Client: The target is a winged helix-turn-helix transcriptional regulator from Pseudomonadota. The site spans a helix, nearby strands and loops, and a stretch near the C-terminus.

Target sequence: MRKRKIIGCVDEHGELHQGIPVFCRTKIHSPYGENWMQINQHFLEEFAARRDVGLEVYRVFMYLNARLDFHNIIRVPQVEIAKALGMRAPNVSRAVKKLVDLGILIPGPVASAWRLNPQAGWKGKVVDLREAQRQRLEIVK

Starting nanobody: QVQLVESGGGLVQAGGSLRLSCAASGFPISKNSMYWYRQAPGKEREWVAAITPLGSSTEYADSVKGRFTISRDNAKNTVYLQMNSLKPEDTAVYYCYVFEDDDYWGQGTQVTVSA

In silico complex, binder last:
Amino acid sequence: MRKRKIIGCVDEHGELHQGIPVFCRTKIHSPYGENWMQINQHFLEEFAARRDVGLEVYRVFMYLNARLDFHNIIRVPQVEIAKALGMRAPNVSRAVKKLVDLGILIPGPVASAWRLNPQAGWKGKVVDLREAQRQRLEIVK
Amino acid sequence: QVQLVESGGGLVQAGGSLRLSCAASGFPISKNSMYWYRQAPGKEREWVAAITPLGSSTEYADSVKGRFTISRDNAKNTVYLQMNSLKPEDTAVYYCYVFEDDDYWGQGTQVTVSA
């Protein structure tokens, strides 16, 4: 069985150039632009079904997912959460603590940031997701 | 009142080891994830390690994986960071951290690793 070889390429004027062409993949952009993330449906089903999680925790969770930065970074101050959701500061603090205690929020690379646990969802390059999910802080079931 | 007090820092040669302790008071660490951070001069305070309330799960920053081990003794209300194979770039003030109803930090302990 004979292998075909690339011996050249033709430019936009029809002239042959000898050599190996370099192909670059064109990035396909989402209709949502940058305003989307992947979520783990198994996690979402289990989290939605919990009987130890109050409605304010779910509201805070949804808001933090809406504000999720690339590589799952969350930099939203609690004051901003309180203002955006119309919640009193102690209730925001308790909601964030619940998410931390469940392992849904995990430490970010610096003190000013949290991360969403990649077991719950992902905003980043798809090729990086497998490595991110090897990080081992477990979500409490 | 929540209080965290770190100890065990010092000067050590590269390749050496240190064990840091964080004594907690005013709350039971058994109900909280506990964390270590560090801050080198002129840099942001960066995360180093985390451990779940019962110690069932731990995680480390990539720069310290395989060299550092976080552990806890809930009966003593204390968290530890065993630091092995220390490098000059590990030189920093090390902080213990917990999130209760607010952020609580220890005063920090200096670790200096000489070449």
């Amino acid at each position: 069985m004979r292998k075909r070889k690339i011996i050249g390429c033709v430019d936009e004027h029809g002239e042959l150039h000898q050599g190996i062409p370099v192909f670059c993949r064109t990035k396909i952009h989402s209709p949502y632009g940058e305003n989307w993330m992947q979520i783990n449906q198994h996690f979402l089903e289990e989290f939605a079904a919990r009987r130890d999680v109050g409605l304010e925790v779910y509201r805070v969770f949804m808001y933090l997912n809406a504000r999720l930065d690339f590589h799952n970074i969350i930099r939203v101050p609690q004051v901003e959460i309180a203002k955006a959701l119309g919640m009193r500061a102690p209730n925001v603090s308790r909601a964030v603590k619940k998410l931390v205690d469940l392992g849904i929020l995990i430490p970010g690379p610096v003190a000013s940031a949290w991360r969403l646990n990649p077991q719950a969802g992902w905003k980043g390059k798809v090729v990086d997701l497998r490595e991110a999910q090897r990080q081992r802080l477990e979500i409490v079931k | 009142q929540v209080q965290l007090v770190e100890s065990g820092g010092g000067l050590v040669q590269a390749g050496g080891s240190l064990r840091l302790s964080c004594a907690a008071s005013g709350f039971p660490i058994s109900k909280n994830s506990m964390y270590w951070y560090r801050q080198a001069p002129g840099k942001e305070r960066e995360w180093v390690a985390a451990i779940t309330p019962l110690g069932s799960s731990t995680e480390y920053a990539d720069s310290v994986k395989g060299r550092f081990t976080i552990s806890r003794d809930n009966a003593k209300n204390t968290v530890y960071l065993q630091m092995n194979s220390l490098k000059p770039e590990d030189t920093a003030v090390y902080y213990c951290y917990v999130f209760e109803d607010d952020d609580y930090w220890g005063q920090g302990t200096q670790v200096t690793v000489s070449a």

Consultant: Every structure here is predicted, and the binding outcomes are computed from those structures rather than measured. Numbering runs sequentially along each chain, not by an antibody scheme.

On the target's helix, binder F99 rests against V96, K97 and V100, while binder N32 hydrogen-bonds to K97. Binder Y35 and several framework residues cover the target from P107 to A111. CDR2 meets target R115 and Q135 through L137.

Client: What would you expect S57R to do to binding strength, if anything? Binder S57, in CDR2, hydrogen-bonds to the backbone of target R136.

Consultant: Probably weaken it greatly. The nanobody no longer has a reliable placement on the target. A long, positive arginine may fit poorly where a small serine approaches the backbone, especially beside target R136.

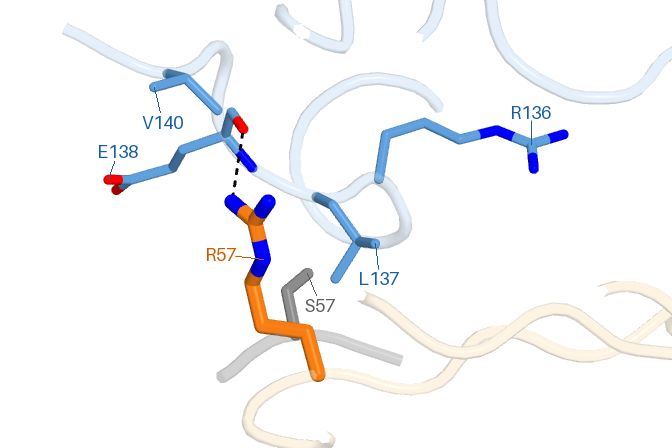
S57R is shown near target R136, L137, E138 and V140, with the old side chain gray, the new one orange and target residues blue. In every panel, a dashed line is a polar contact in that particular model; some don't hold up in repeat predictions, and the text doesn't count them.

Client: Binder E59, also in CDR2, forms a salt bridge with target R115 and lies against Q135 and L137. What happens to binding in the E59I variant?

Consultant: It likely goes down sharply, and no dependable complex emerges. Isoleucine has no charge and branches close to the backbone, which may suit this largely polar patch badly.

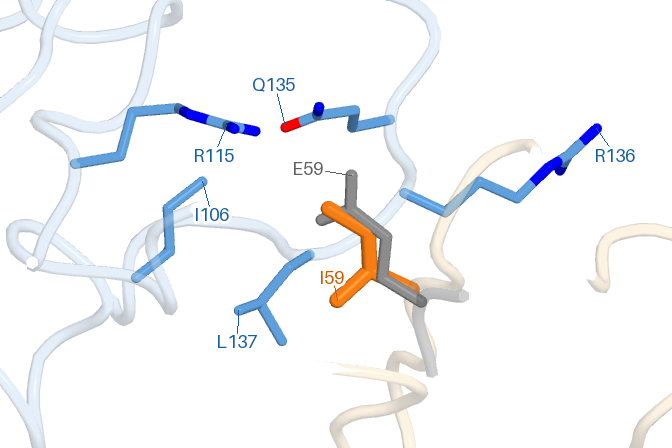
E59I is shown with target R115, Q135, R136 and L137.

Client: I'm worried K31D with T58L might wreck binding. Should I be? K31, in CDR1, only grazes target D101, and T58, in CDR2, grazes target R136 and L137.

Consultant: Yes, binding is predicted to worsen, and the binder's position becomes uncertain. Aspartate could be repelled by target D101, but I can't separate that from the leucine's effect.

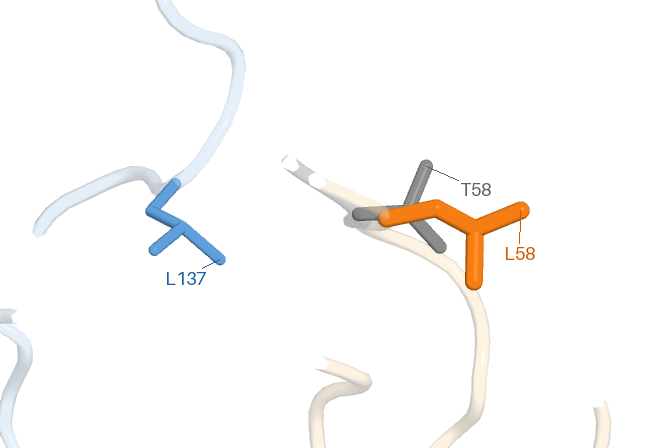
T58L is shown beside target L137.

Client: Assess whether N32S with Y97V damages binding. N32, in CDR1, hydrogen-bonds to target K97, while Y97, in CDR3, just brushes target W114.

Consultant: It does; predicted binding suffers badly, leaving no trustworthy arrangement to inspect. Both side chains shrink, so the cause could be lost reach toward the target or lost support within the nanobody. The starting design remains the current lead.

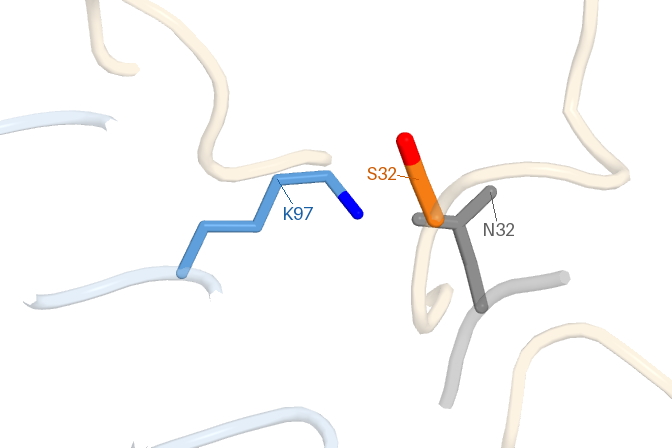
N32S is shown beside target K97.

Client: What would you expect from E59D with E100L? Binder E59 has that salt bridge to target R115, and E100, in CDR3, hardly reaches target K97.

Consultant: Probably stronger binding, so both edits enter the current lead. D59 sits against target L137 without the salt bridge, L100 only skims target S93 and K97, and binder F99 gains contact with target W114. The salt bridge therefore seems dispensable. The interface may settle more snugly overall, though neither edit can take the credit alone.

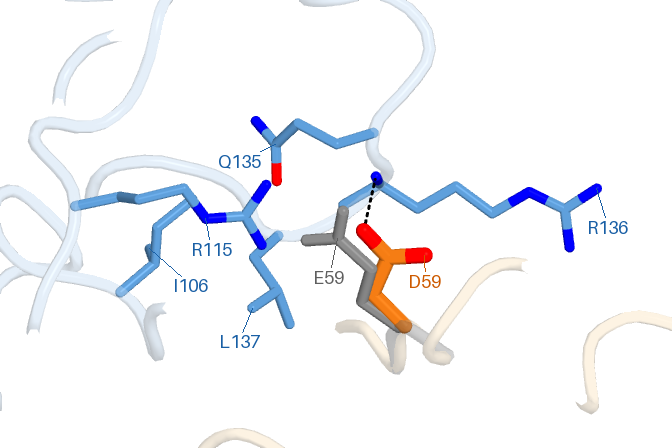
E59D is shown with target R115, Q135, R136 and L137.

Client: What happens to binding with Y35R and S57G? In the current lead, Y35 of CDR1 lies against target P107 and W114. Binder S57 touches target L137 and hydrogen-bonds to the backbone of E138.

Consultant: It likely falls steeply, with no clear docking position. Arginine would put a charge against nonpolar rings, and glycine could loosen CDR2. Either might be responsible.

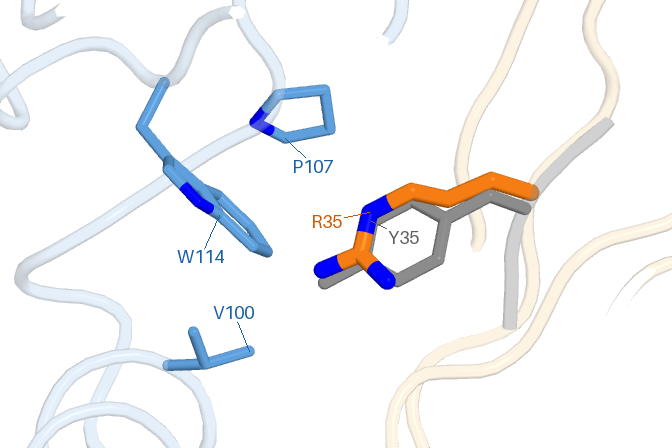
Y35R is shown with target V100, P107 and W114.

Client: Should I worry about K31S with D59E? Binder K31 has only glancing contact with target D101, and binder D59 rests on target L137.

Consultant: Yes, binding is predicted to be much worse, and the complex can't be placed with confidence. The contacts don't explain this well, since the starting design docks with glutamate at 59. K31 may matter more than it appears to, but neither variant changes it alone.

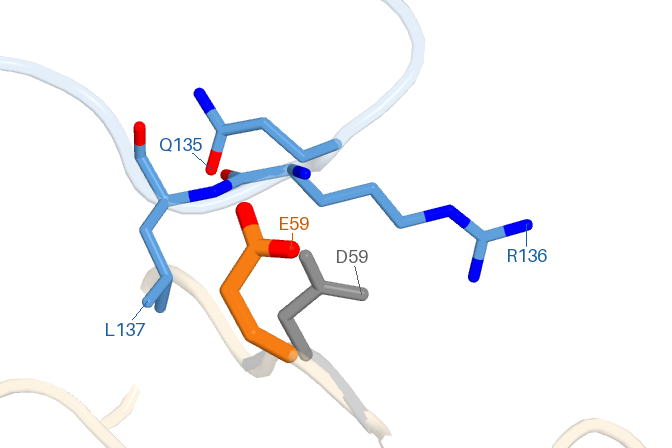
D59E is shown near target Q135, R136 and L137, with the variant laid onto the earlier design's pose.

Client: Assess whether S57N with F99G damages binding. Binder S57 contacts target L137 and the E138 backbone. F99, in CDR3, nestles among target V96, K97, V100 and W114.

Consultant: It does; modelled binding suffers. N57 keeps the serine's contacts, but G99 retains only a faint touch on target K97. Uncovering that hydrophobic patch is the likelier cause.

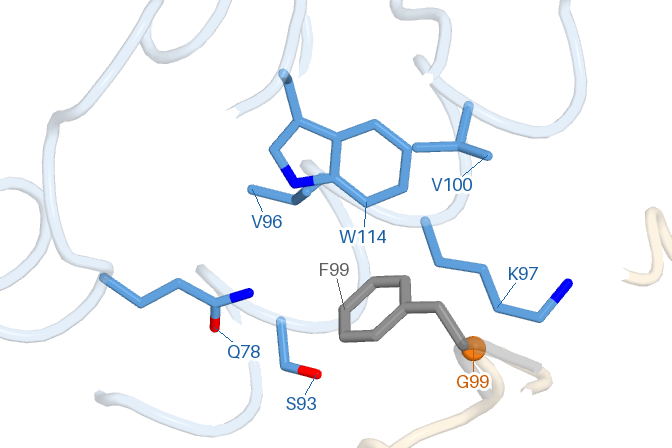
F99G is shown with target V96, K97, V100 and W114.

Client: What would T58V with F99S do to binding, if anything? Binder T58 sits at the fringe of target R136 and L137, and F99 covers the patch you just described.

Consultant: Probably weaken it severely. V58 stays peripheral. S99 hydrogen-bonds through its backbone to target K97 but loses the ring's packing, and binder S57 loses its bond to target E138. Serine seems too small and polar for the patch, although T58V may contribute.

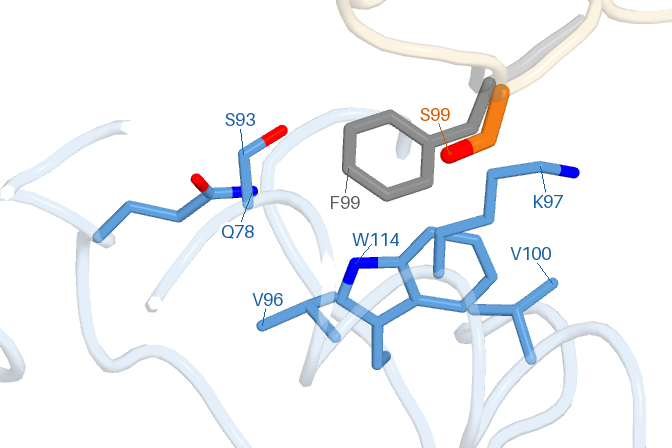
F99S is shown with target V96, K97, V100 and W114.

Client: What happens to binding in the F99Y variant? It alters the same ring that meets target V96, K97, V100 and W114.

Consultant: It likely goes up, and F99Y joins the current lead. Y99 still lies against target V96, K97 and W114. It adds hydrogen bonds to target Q78 and to the side chain and backbone of S93, while its own backbone bonds to K97. Keeping the bulk while reaching polar neighbors apparently outweighs losing contact with target V100 and the bond from binder S57 to target E138.

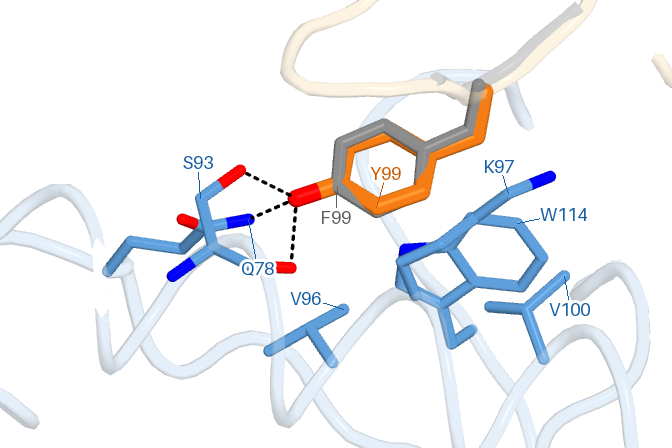
F99Y is shown with target Q78, S93, V96, K97 and W114.

Client: I'm worried Y35I might wreck binding. Should I be? Binder Y35 now leans on target P107.

Consultant: Yes, a large loss is predicted, with no convincing bound arrangement. Aromatic rings stack well on proline, and isoleucine, like arginine earlier, probably can't replace that broad face.

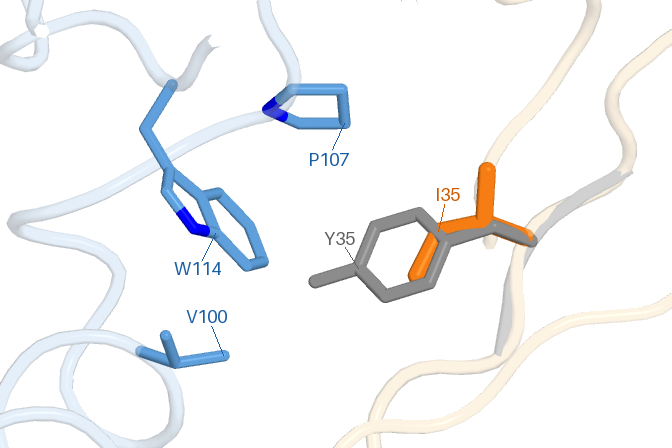
Y35I is shown near target V100, P107 and W114, with the variant laid onto the earlier design's pose.

Client: Assess whether L54I with Y99L damages binding. L54, in CDR2, touches target V140. Binder Y99 has its hydrogen bonds and its packing against target V96, K97 and W114.

Consultant: It doesn't; predicted binding improves, and both edits pass into the current lead. I54 has no consistent target contact. L99 gives up the bonds to target Q78 and S93, but covers V96, K97, V100 and W114 and keeps the backbone bond to K97. Binder Y35 also regains target W114. A close hydrophobic fit may be worth more than the tyrosine's polar bonds, though the share due to L54I is unknown.

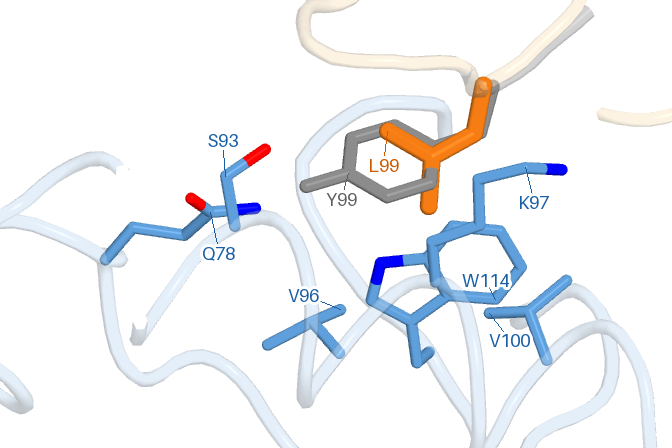
Y99L is shown with target Q78, S93, V96, K97, V100 and W114.

Client: What would you expect S33Y with S57L to do? S33, in CDR1, makes no lasting contact with the target, and binder S57 rests against target L137.

Consultant: Probably weaken binding. Y33 reaches target V100 and D101, but L57 only grazes target R136 and L137. Binder A50 also loses its packing on target L137, and binder D59 its packing on R136. Added bulk at either position may push CDR2 out of place.

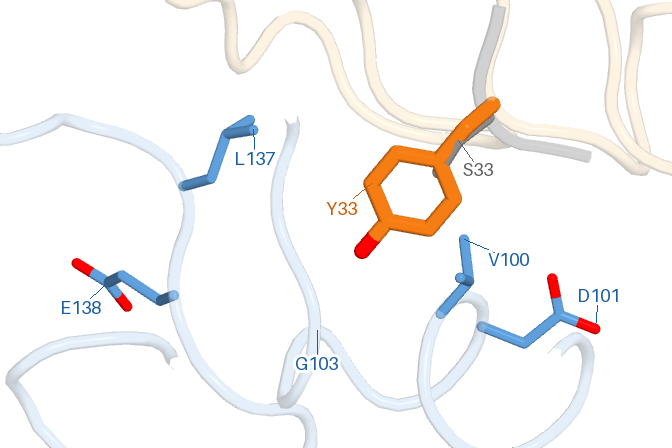
S33Y is shown with target V100, D101, G103 and L137.

Client: T52, in CDR2, makes only light contact with target L137. What happens to binding with T52I?

Consultant: It likely goes down. I52 now presses against target L137, but binder A50 loses its contact there. The larger side chain seems to displace an existing fit instead of adding to it.

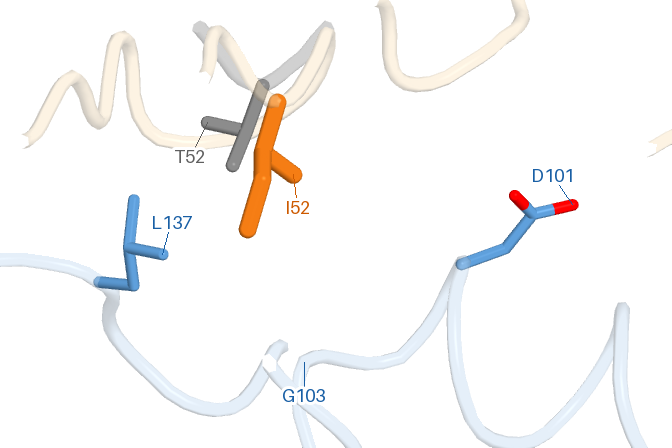
T52I is shown with target D101, G103 and L137.

Client: Should L99V worry me? Binder L99 spans target V96, K97, V100 and W114.

Consultant: Yes, binding is predicted to worsen. V99 keeps the backbone bond and most of the packing but misses target V96, and binder Y35 loses target W114. Valine is hydrophobic, yet apparently too short to fill the space.

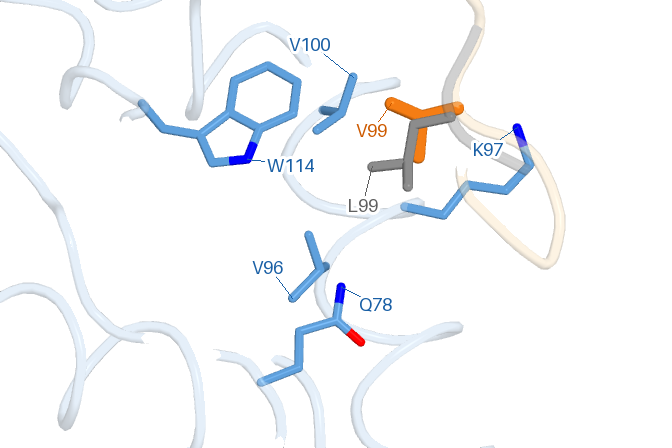
L99V is shown with target V96, K97, V100 and W114.

Client: Assess whether D59Q with L100V damages binding. In the current lead, binder D59 lies along target Q135, R136 and L137 and hydrogen-bonds to the R136 backbone. Binder L100 skims target S93 and K97.

Consultant: It does; computed binding suffers heavily. Q59 keeps only target L137, while the new valine stays marginal. Binder A50 loses target L137, and binder L99 loses target V100 and its bond to K97. The longer glutamine may disturb how the whole nanobody sits, but L100V could also shift CDR3.

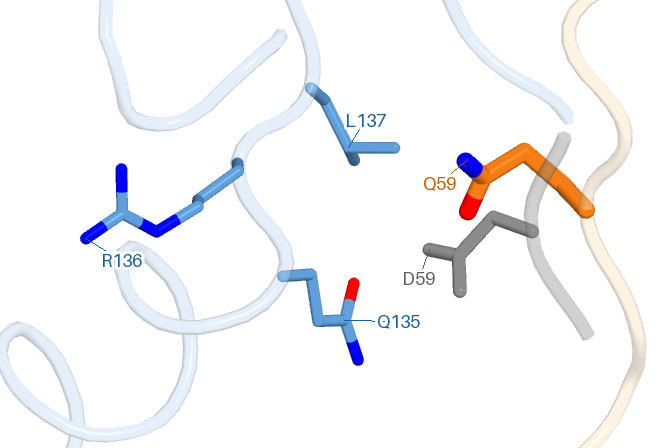
D59Q is shown with target Q135, R136 and L137.

Client: What would you expect from N32S with D59I? Binder N32 hydrogen-bonds to target K97, and D59 holds that same stretch around target R136.

Consultant: Probably weaker binding. S32 keeps the bond, while I59 contacts target I106, P107 and L137 and lets go of Q135 and R136. New hydrogen bonds link binder K31 to target K97 and binder S33 to target D101. However, binder A50 and L99 lose the same contacts as in the previous variant. The interface seems to shift, and the new bonds apparently don't repay the cost.

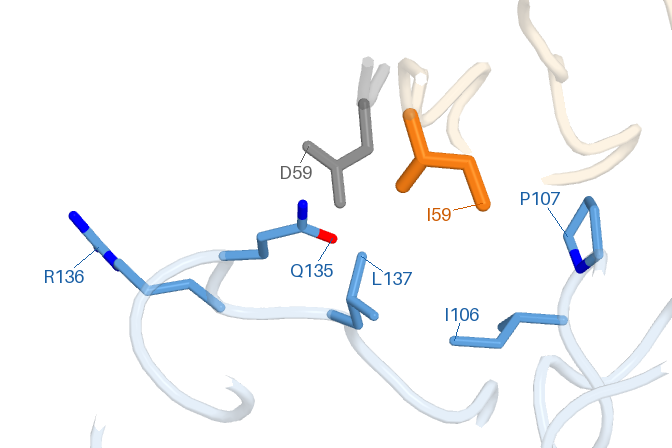
D59I is shown with target I106, P107, Q135, R136 and L137.

Client: What happens to binding with L99N and L100A? Binder L99 fills the patch around target V96 and W114, and L100 lightly touches target S93 and K97.

Consultant: It likely drops a long way. N99 only brushes the patch, and A100 scarcely meets target K97. Hydrogen bonds from binder D59 to target R136 and from binder D101 to target S93 disappear. Asparagine is close to leucine in shape, so its polarity is a plausible cause, though L100A is not excluded.

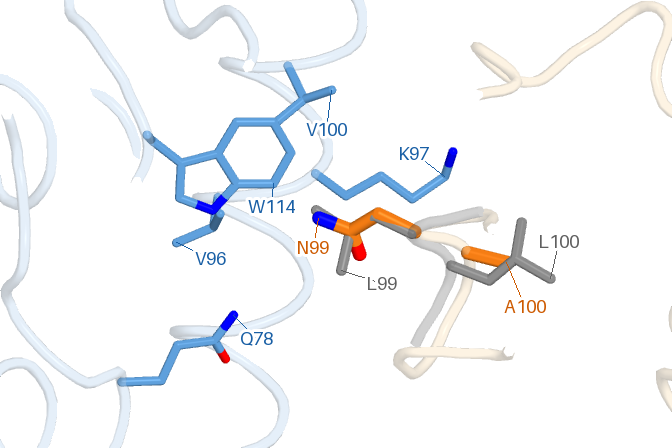
L99N and L100A are shown with target V96, K97, V100 and W114.

Client: Which design comes out best overall?

Consultant: The one carrying L54I, E59D, F99L and E100L relative to the start. It is predicted to bind far better than the starting nanobody, and its interface is modelled with confidence.

Final sequence: QVQLVESGGGLVQAGGSLRLSCAASGFPISKNSMYWYRQAPGKEREWVAAITPIGSSTDYADSVKGRFTISRDNAKNTVYLQMNSLKPEDTAVYYCYVLLDDDYWGQGTQVTVSA

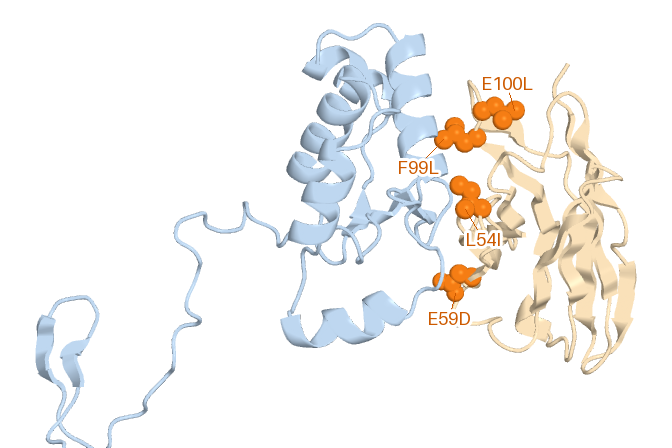
The whole final complex is shown with the target pale blue, the binder pale orange and the side chains that differ from the start as orange spheres.

Client: So what does this target want from a binder?

Consultant: The predictions favor a sizeable hydrophobic side chain at binder position 99, covering target V96, K97, V100 and W114. Leucine is in the best design, and tyrosine also serves well. Valine falls short, and variants carrying glycine, serine or asparagine there fare worse.

They favor tyrosine at binder 35, against target P107, and compact CDR2 residues around target L137: A50, T52, S57 and D59. Aspartate at 59 arrives together with leucine at 100, so the evidence supports keeping them as a pair.

The best design also retains hydrogen bonds from binder N32 to target K97 and from the backbone of binder D101 to target S93. Framework residues Y37, E44, R45, W47 and W105 hold the target between P107 and A111, partly backbone to backbone, though no variant tests them.

Avoid crowding CDR2, removing the ring at 35, or putting a small or wholly polar side chain at 99. In these predictions, a new contact often fails to help when it unsettles the fit around target L137.